Mutating a minibinder against Kangiella phosphoglycolate phosphatase

A phenylalanine stood out on the target's surface, in a hydrophobic patch bordered by charged side chains. The target was phosphoglycolate phosphatase from Kangiella, and the binder was a helical miniprotein of 89 residues.

Target sequence: MTKLTFPDLVIFDLDGTLVDSAGDIQVAANNTFEELDLPEQPLNQIKRWIGGGAQVFVEQALEYFGKPEWFEQTYRLFMQFYRALPADRTVMFDGVQTLLDQLKQSGVKMAVVSNKPHELIGPIIKHLKLDDYFELVLGGDSLAEKKPSPEPLLHVCRELKVEPNKCWMVGDSSKDAEAAVNAKMPFVGVTYGYALNPSDIRPQGVKHTVVDSLEQLTPLISVERDAYA

Starting binder: MDYLSEGEREEAYRLYRELYEDVYEEYMRTMSLYPRYSEMSPEERRRYDERVERFTRQLKVLFRIRRLLRRPPADRDEYERLMRELEAI

Backbone model:
Amino acid sequence: MTKLTFPDLVIFDLDGTLVDSAGDIQVAANNTFEELDLPEQPLNQIKRWIGGGAQVFVEQALEYFGKPEWFEQTYRLFMQFYRALPADRTVMFDGVQTLLDQLKQSGVKMAVVSNKPHELIGPIIKHLKLDDYFELVLGGDSLAEKKPSPEPLLHVCRELKVEPNKCWMVGDSSKDAEAAVNAKMPFVGVTYGYALNPSDIRPQGVKHTVVDSLEQLTPLISVERDAYA
Amino acid sequence: MDYLSEGEREEAYRLYRELYEDVYEEYMRTMSLYPRYSEMSPEERRRYDERVERFTRQLKVLFRIRRLLRRPPADRDEYERLMRELEAI
């Protein structure tokens, strides 16, 4: 495991990193497609469109169907269906709870930076009883720019008064890794998420490590914390 | 007769849409309060949580009704069972 500096702040992506939300996204998407007389899509196809936020998801789906001109009505329907059941099938990935608890016990600050619309993030966090873990939660529409721009990460660093090189960005996609590189922030890639290619989470230009479960980071937290005592 | 007629199915779908829109609007009004959840009193949080849970259960039944009605022939006994389930929430 590549050595990372003990963090003062950990910034997490949501979908594909903390939570497996593809099932709820699939339900919302397939209800939308049914309203438009478009064929249902399997989970693996849905996962290929996750990561860029709701607008990008709908754009990619409509490009796939050859219907880019249907964006406005498709987006409205998708958001209506997703808002209605945002967390019904959504669960944390294995090992997530363990790491979050250890970071909280160690006094490490935590934040969420997602390209998901902000209004959908809160219900998921509440459903999973994670309300008290995160100092700040940004959605894709919280700022003028979203990942892979570094600005959401840098914004969190400014708000929480932590230098980027003392933070970890934890994510599952090229957008997360690219944002971390652009922010000069150490990166943790997870293998269990929605990335299309293994190289998507192995960026050049920043220190990084890759894990198969977030609990694999807990020994690094415990050891580094004791060294600071 | 085990299935809704086409006319009954069309009327049931209009009723479904009306019910869905009412529940969805109340659910969204409730959800709009979430940004202030951490500032709520324990009693306000309990009320919020109870409303979210109730509307979520209603929306889940409504989605099952929608699926039944959009995939004819629609089983009459199943439609009536789902409507009773919705009414009981």

Every structure and binding outcome here was computed, not measured. Each mutant was made from, and compared with, the best binder so far, called the template.

1. We began with p.Arg36Leu, in a binder loop where the arginine had no steady contact with the target. With this mutation, the binder was predicted to bind much as before. The leucine found no partner either, which probably explained the indifference, and the template stayed.

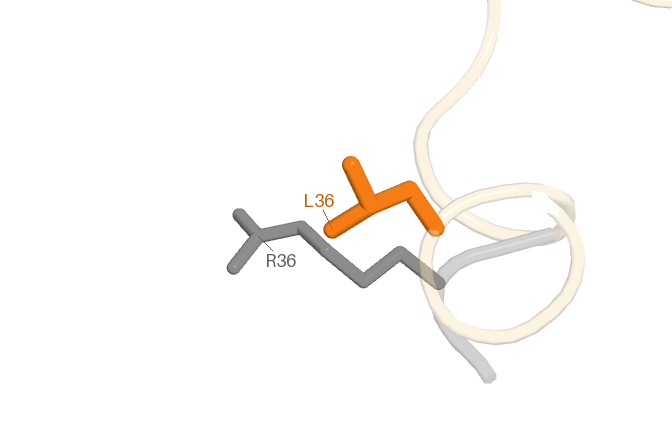
The p.Arg36Leu site, with the old side chain gray and the new one orange; target residues, blue in close-ups, were too distant to draw. Throughout, dashed lines are the polar contacts of just the one model drawn; the discussion ignores those that don't recur across predictions.

2. Next came p.Leu59Ile and p.Phe63Leu in the binder's second helix. Leu59 had rested against target Ala84, and Phe63 against target Phe81, Ala84 and Leu85. Following these mutations, the binder was predicted to bind more strongly, and it became the template. Ile59 kept target Ala84, Leu63 touched only target Phe81, and binder Arg70 gained a salt bridge to target Asp37. The helix may have settled differently, but neither mutation could be credited alone.

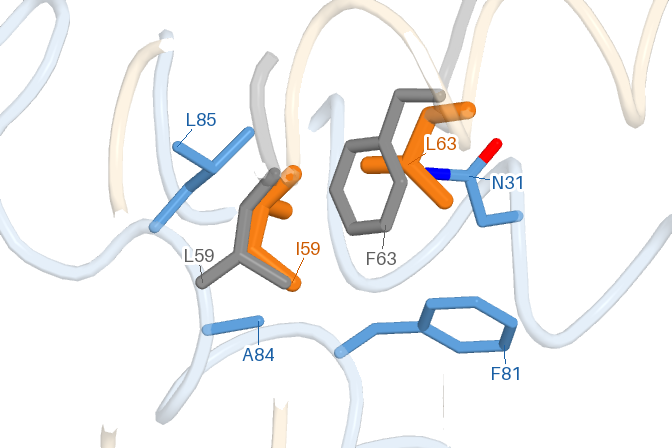
The p.Leu59Ile and p.Phe63Leu sites with target Asn31, Phe81, Ala84 and Leu85.

3. In the first helix, p.Tyr20Glu came with p.Tyr27Ile. Tyr20 had grazed target Gln80, Phe81 and Ala84, while Tyr27 lay against that same alanine. Now, when it came to this pair, predicted binding got far worse. No reliable arrangement of the complex emerged, so there were no contacts to read. A charge beside the hydrophobic patch was one possible cause.

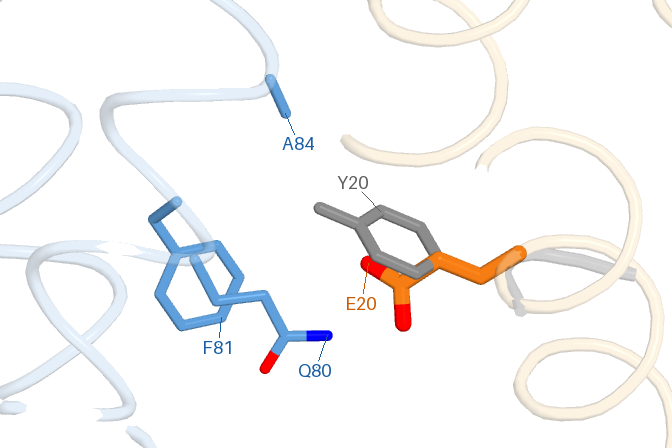
The p.Tyr20Glu site, overlaid on the template's pose, with target Gln80, Phe81 and Ala84.

4. The mutation p.Tyr24Arg replaced a first-helix ring lying across target Gln80, Arg83 and Ala84. With it, the binder was expected to bind far less avidly. Arg24 only brushed target Gln80, and binder Tyr34 lost its hold on target Gly122, Lys126 and Asp131, although other contacts formed. Arginine probably lacked the ring's broad packing surface and brought a like charge close to target Arg83.

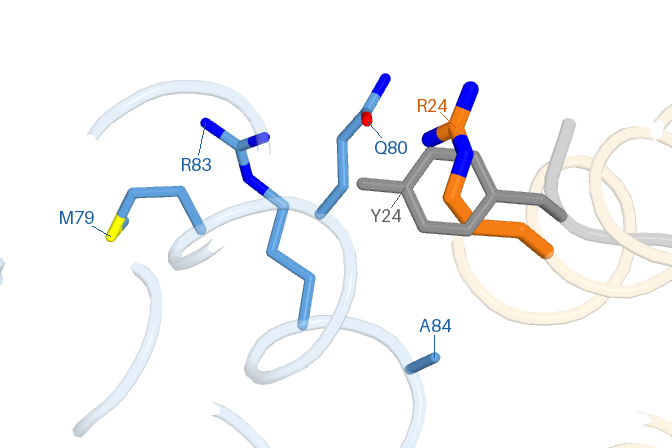
The p.Tyr24Arg site with target Met79, Gln80, Arg83 and Ala84.

5. This mutant combined p.Met31Pro, p.Leu63Phe and p.Leu86Tyr. Met31 had touched target Pro123 and Leu63 target Phe81, while Leu86, in the binder's third helix, had no steady partner. Following these mutations, the modelled binder bound far more weakly. Phe63 added target Leu85, but Pro31 and Tyr86 made no lasting contact, and first-helix packing against target Gln80, Arg83 and Ala84 thinned. Proline, which cannot donate a backbone hydrogen bond, may have disturbed that helix, though it was not tested alone.

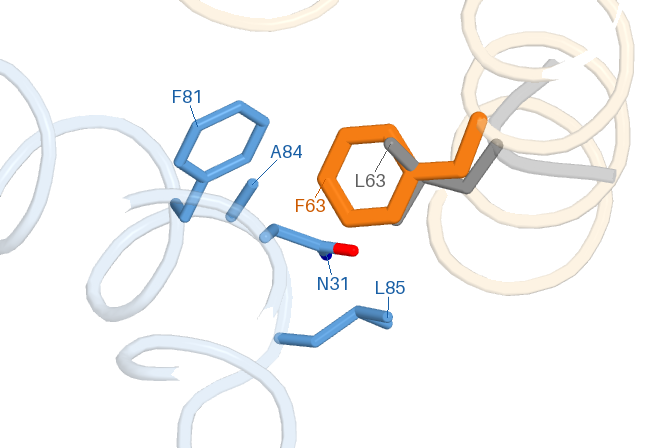
The p.Leu63Phe site with target Asn31, Phe81, Ala84 and Leu85.

6. Then came p.Lys60Leu and p.Leu63Ala in the second helix. Lys60 had lain along target Leu85 and formed a salt bridge with target Asp88, and Leu63 had met target Phe81. When it came to these mutations, computed binding got far worse. The binder could not be placed with confidence. Removing a charge pair while shrinking a hydrophobic side chain plausibly left this helix too little to hold.

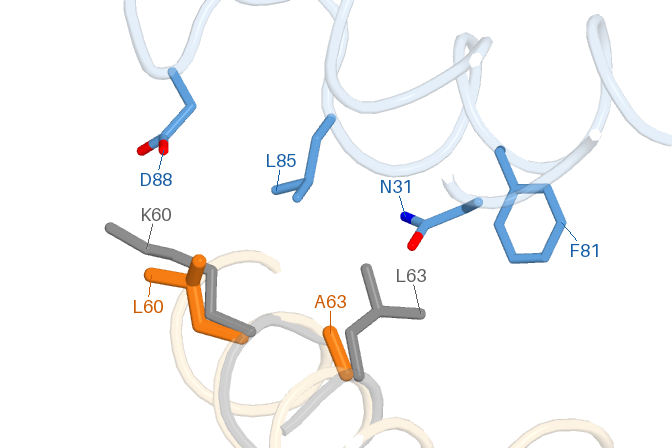
The p.Lys60Leu and p.Leu63Ala sites, overlaid on the template's pose, with target Asn31, Phe81, Leu85 and Asp88.

7. The mutations p.Arg67Phe and p.Arg71Leu sat in the second helix and the loop after it. Arg67 had skimmed target Glu40, whereas Arg71 formed salt bridges with target Glu34 and Glu40. With both replaced, the binder was predicted to bind far less avidly. Neither new residue engaged the target, though binder Arg70 picked up a bridge to target Glu34. Hydrophobic side chains seemed a poor match for this acidic edge.

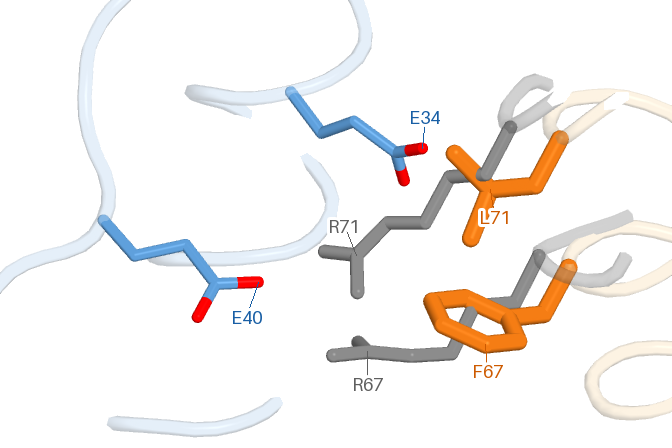
The p.Arg67Phe and p.Arg71Leu sites with target Glu34 and Glu40.

8. Nearby, p.Arg70Ala replaced an arginine that paired with target Glu35 and Asp37 and hydrogen-bonded to the backbone of target Glu34. Following this mutation, the binder was expected to bind much more weakly. Ala70 scarcely reached target Glu34, and binder Tyr24, Tyr27 and Met28 also lost packing. The long, positive side chain probably helped position the whole binder.

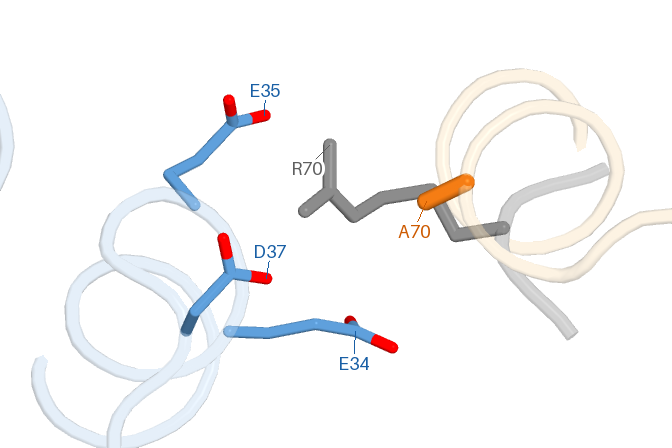
The p.Arg70Ala site with target Glu34, Glu35 and Asp37.

9. Here p.Tyr24Phe, p.Tyr34Phe and p.Leu63Phe came together. Tyr24 had covered target Gln80, Arg83 and Ala84, and Leu63 had touched target Phe81. Tyr34 had leaned on target Gly122 and Lys126 and hydrogen-bonded to target Asp131. For this mutant, predicted binding got worse. Phe24 kept only target Arg83 and Phe34 lost steady contact, while Phe63 added target Leu85. The tyrosine hydroxyls may have held their rings in place, but the effects could not be separated.

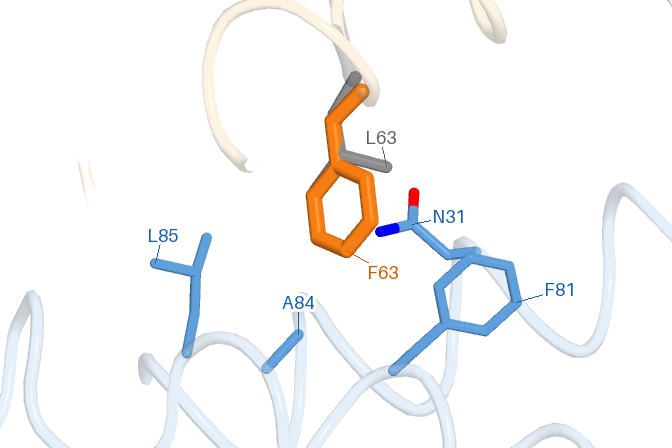
The p.Leu63Phe site in this mutant, with target Asn31, Phe81, Ala84 and Leu85.

10. The next mutant carried p.Tyr13Asn, p.Tyr37Val and p.Lys60Tyr. Tyr13, in the first helix, had grazed target Glu35, and loop residue Tyr37 had rested on target Lys126 and Asp131. Lys60 had touched target Leu85 and paired with target Asp88. With these mutations, the modelled binder bound far less avidly. It had no dependable position on the target, so contacts could not explain the drop.

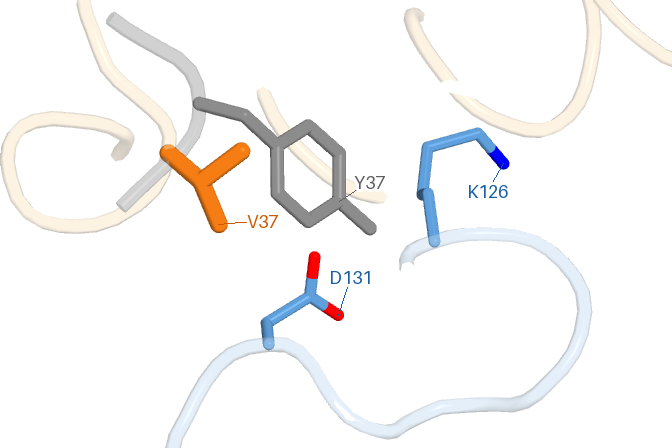
The p.Tyr37Val site, overlaid on the template's pose, with target Lys126 and Asp131.

11. Back in the second helix, p.Arg66Leu replaced an arginine that bridged to target Glu34 and Glu35 and hydrogen-bonded to the backbone of target Asn31. Following this mutation, the binder was predicted to bind more weakly. Leu66 had no stable partner. Binder Arg67 took up a bridge to target Glu34, perhaps partly replacing the lost attraction.

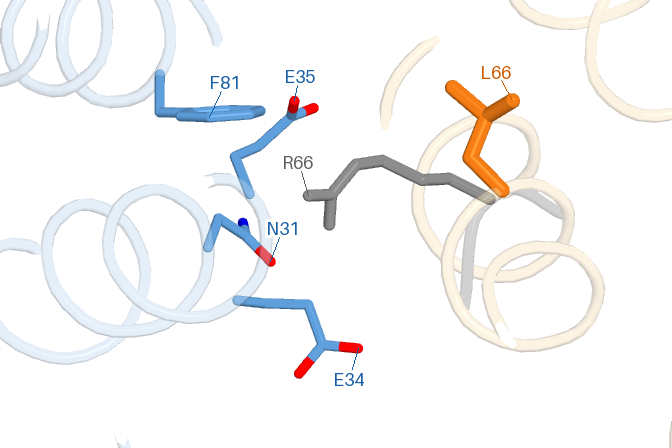
The p.Arg66Leu site with target Asn31, Glu34, Glu35 and Phe81.

12. The mutation p.Tyr20Phe removed the hydroxyl from a first-helix ring that only brushed target Gln80, Phe81 and Ala84. Now, when it came to this mutation, computed binding got better, and the mutant became the template. Phe20 settled against target Gln80 and Ala84, binder Glu21 gained a hydrogen bond to target Gln80, and binder Arg66 met target Phe81. Without a polar tip to accommodate, the ring probably fitted the patch more closely.

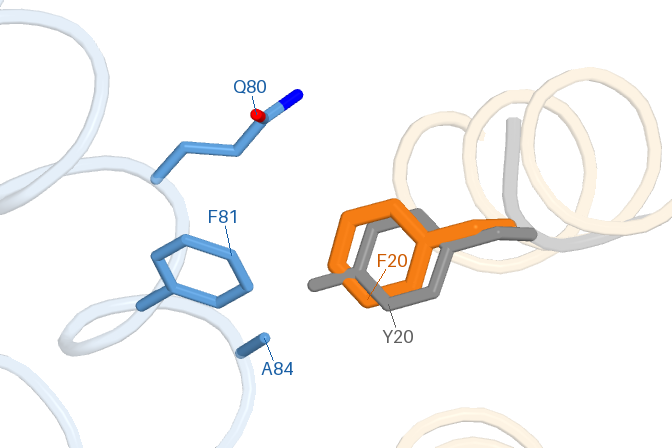
The p.Tyr20Phe site with target Gln80, Phe81 and Ala84.

13. Then p.Tyr27Gln, p.Phe55His and p.Leu63Phe were combined. Tyr27 had touched target Ala84, Leu63 target Phe81, and Phe55, in the second helix, nothing steadily. With these mutations, the binder was expected to bind more avidly, and all were carried forward. Gln27 stayed against target Ala84 and hydrogen-bonded to its backbone, while His55 remained unengaged. Phe63 spanned target Val27, Phe81 and Leu85, and binder Ile59 also reached that leucine. The hydrogen bond or the broader packing may have helped, but Phe63 had also appeared in poorer mutants and could not take sole credit.

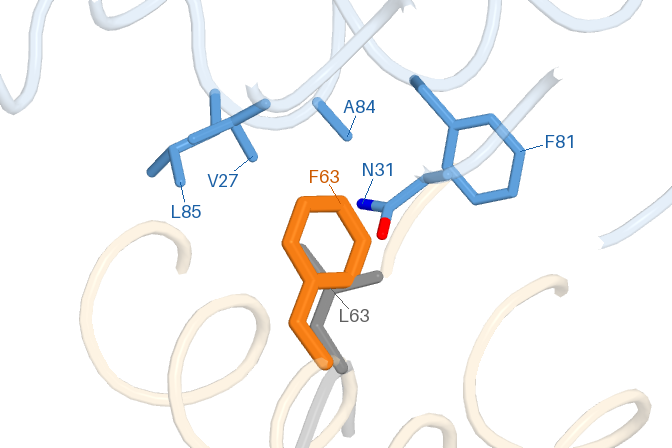
The p.Leu63Phe site with target Val27, Asn31, Phe81, Ala84 and Leu85.

14. In the loop after the first helix, p.Tyr37Gln replaced a ring resting on target Lys126. Following this mutation, the modelled binder bound more weakly. Gln37 met target Lys129 and Asp131, and new backbone hydrogen bonds formed nearby, but the first helix lost contacts with target Gln80 and Ala84. The loop's new grip may have come at the expense of the central patch.

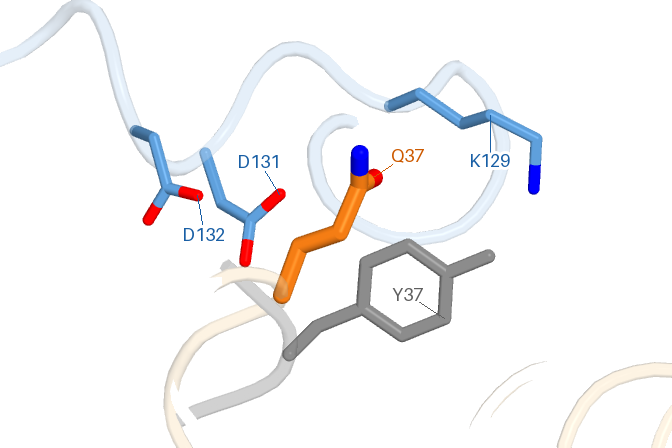
The p.Tyr37Gln site, with the template overlaid on the mutant's pose, beside target Lys129, Asp131 and Asp132.

15. The mutation p.Lys60Tyr, now on its own, replaced the lysine that lay along target Leu85 and paired with target Asp88. When it came to this mutant, predicted binding got worse. Tyr60 merely grazed target Asp88. A neutral ring apparently could not stand in for a flexible chain with a positive tip.

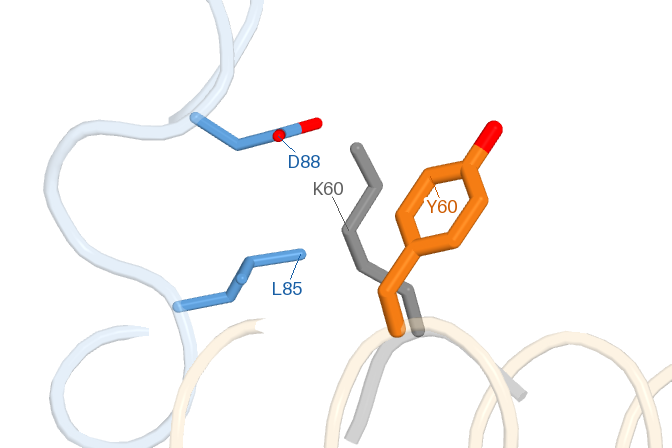
The p.Lys60Tyr site with target Leu85 and Asp88.

The best design was mutant 13, predicted to bind far better than the starting binder. It carried p.Tyr20Phe, p.Tyr27Gln, p.Phe55His and p.Leu59Ile, with position 63 back at its original phenylalanine.

Final binder: MDYLSEGEREEAYRLYRELFEDVYEEQMRTMSLYPRYSEMSPEERRRYDERVERHTRQIKVLFRIRRLLRRPPADRDEYERLMRELEAI

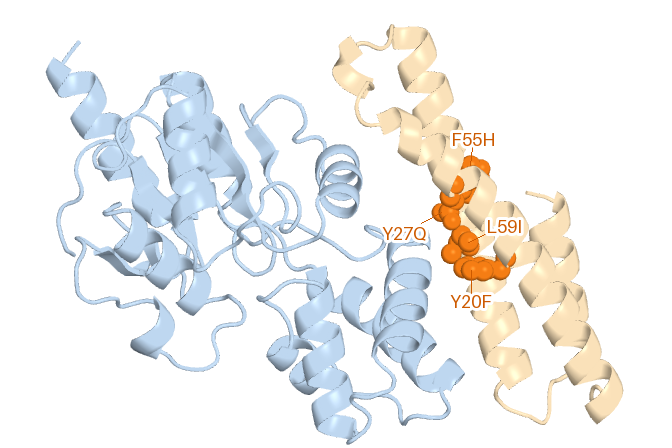
The final complex, with the target pale blue, the binder pale orange and side chains that differed from the start as orange spheres.

So what did this target want? Around its Phe81, Ala84 and Leu85, the predictions favored close packing, with phenylalanine at binder position 20 and tyrosine at 24. Binder Gln27, Ile59 and Phe63 completed that surface, though they were tested only in combinations, and leucine also served at 63.

Around the rim, the predictions favored binder arginines at 66, 70 and probably 71, facing target Glu34, Glu35, Asp37 and Glu40, and a lysine at 60 facing target Asp88. Near target Lys126, they favored binder tyrosines at 37 and probably 34. They argued against neutralizing those basic residues or putting arginine at 24 and, less certainly, against glutamate at 20, proline at 31 and alanine at 63.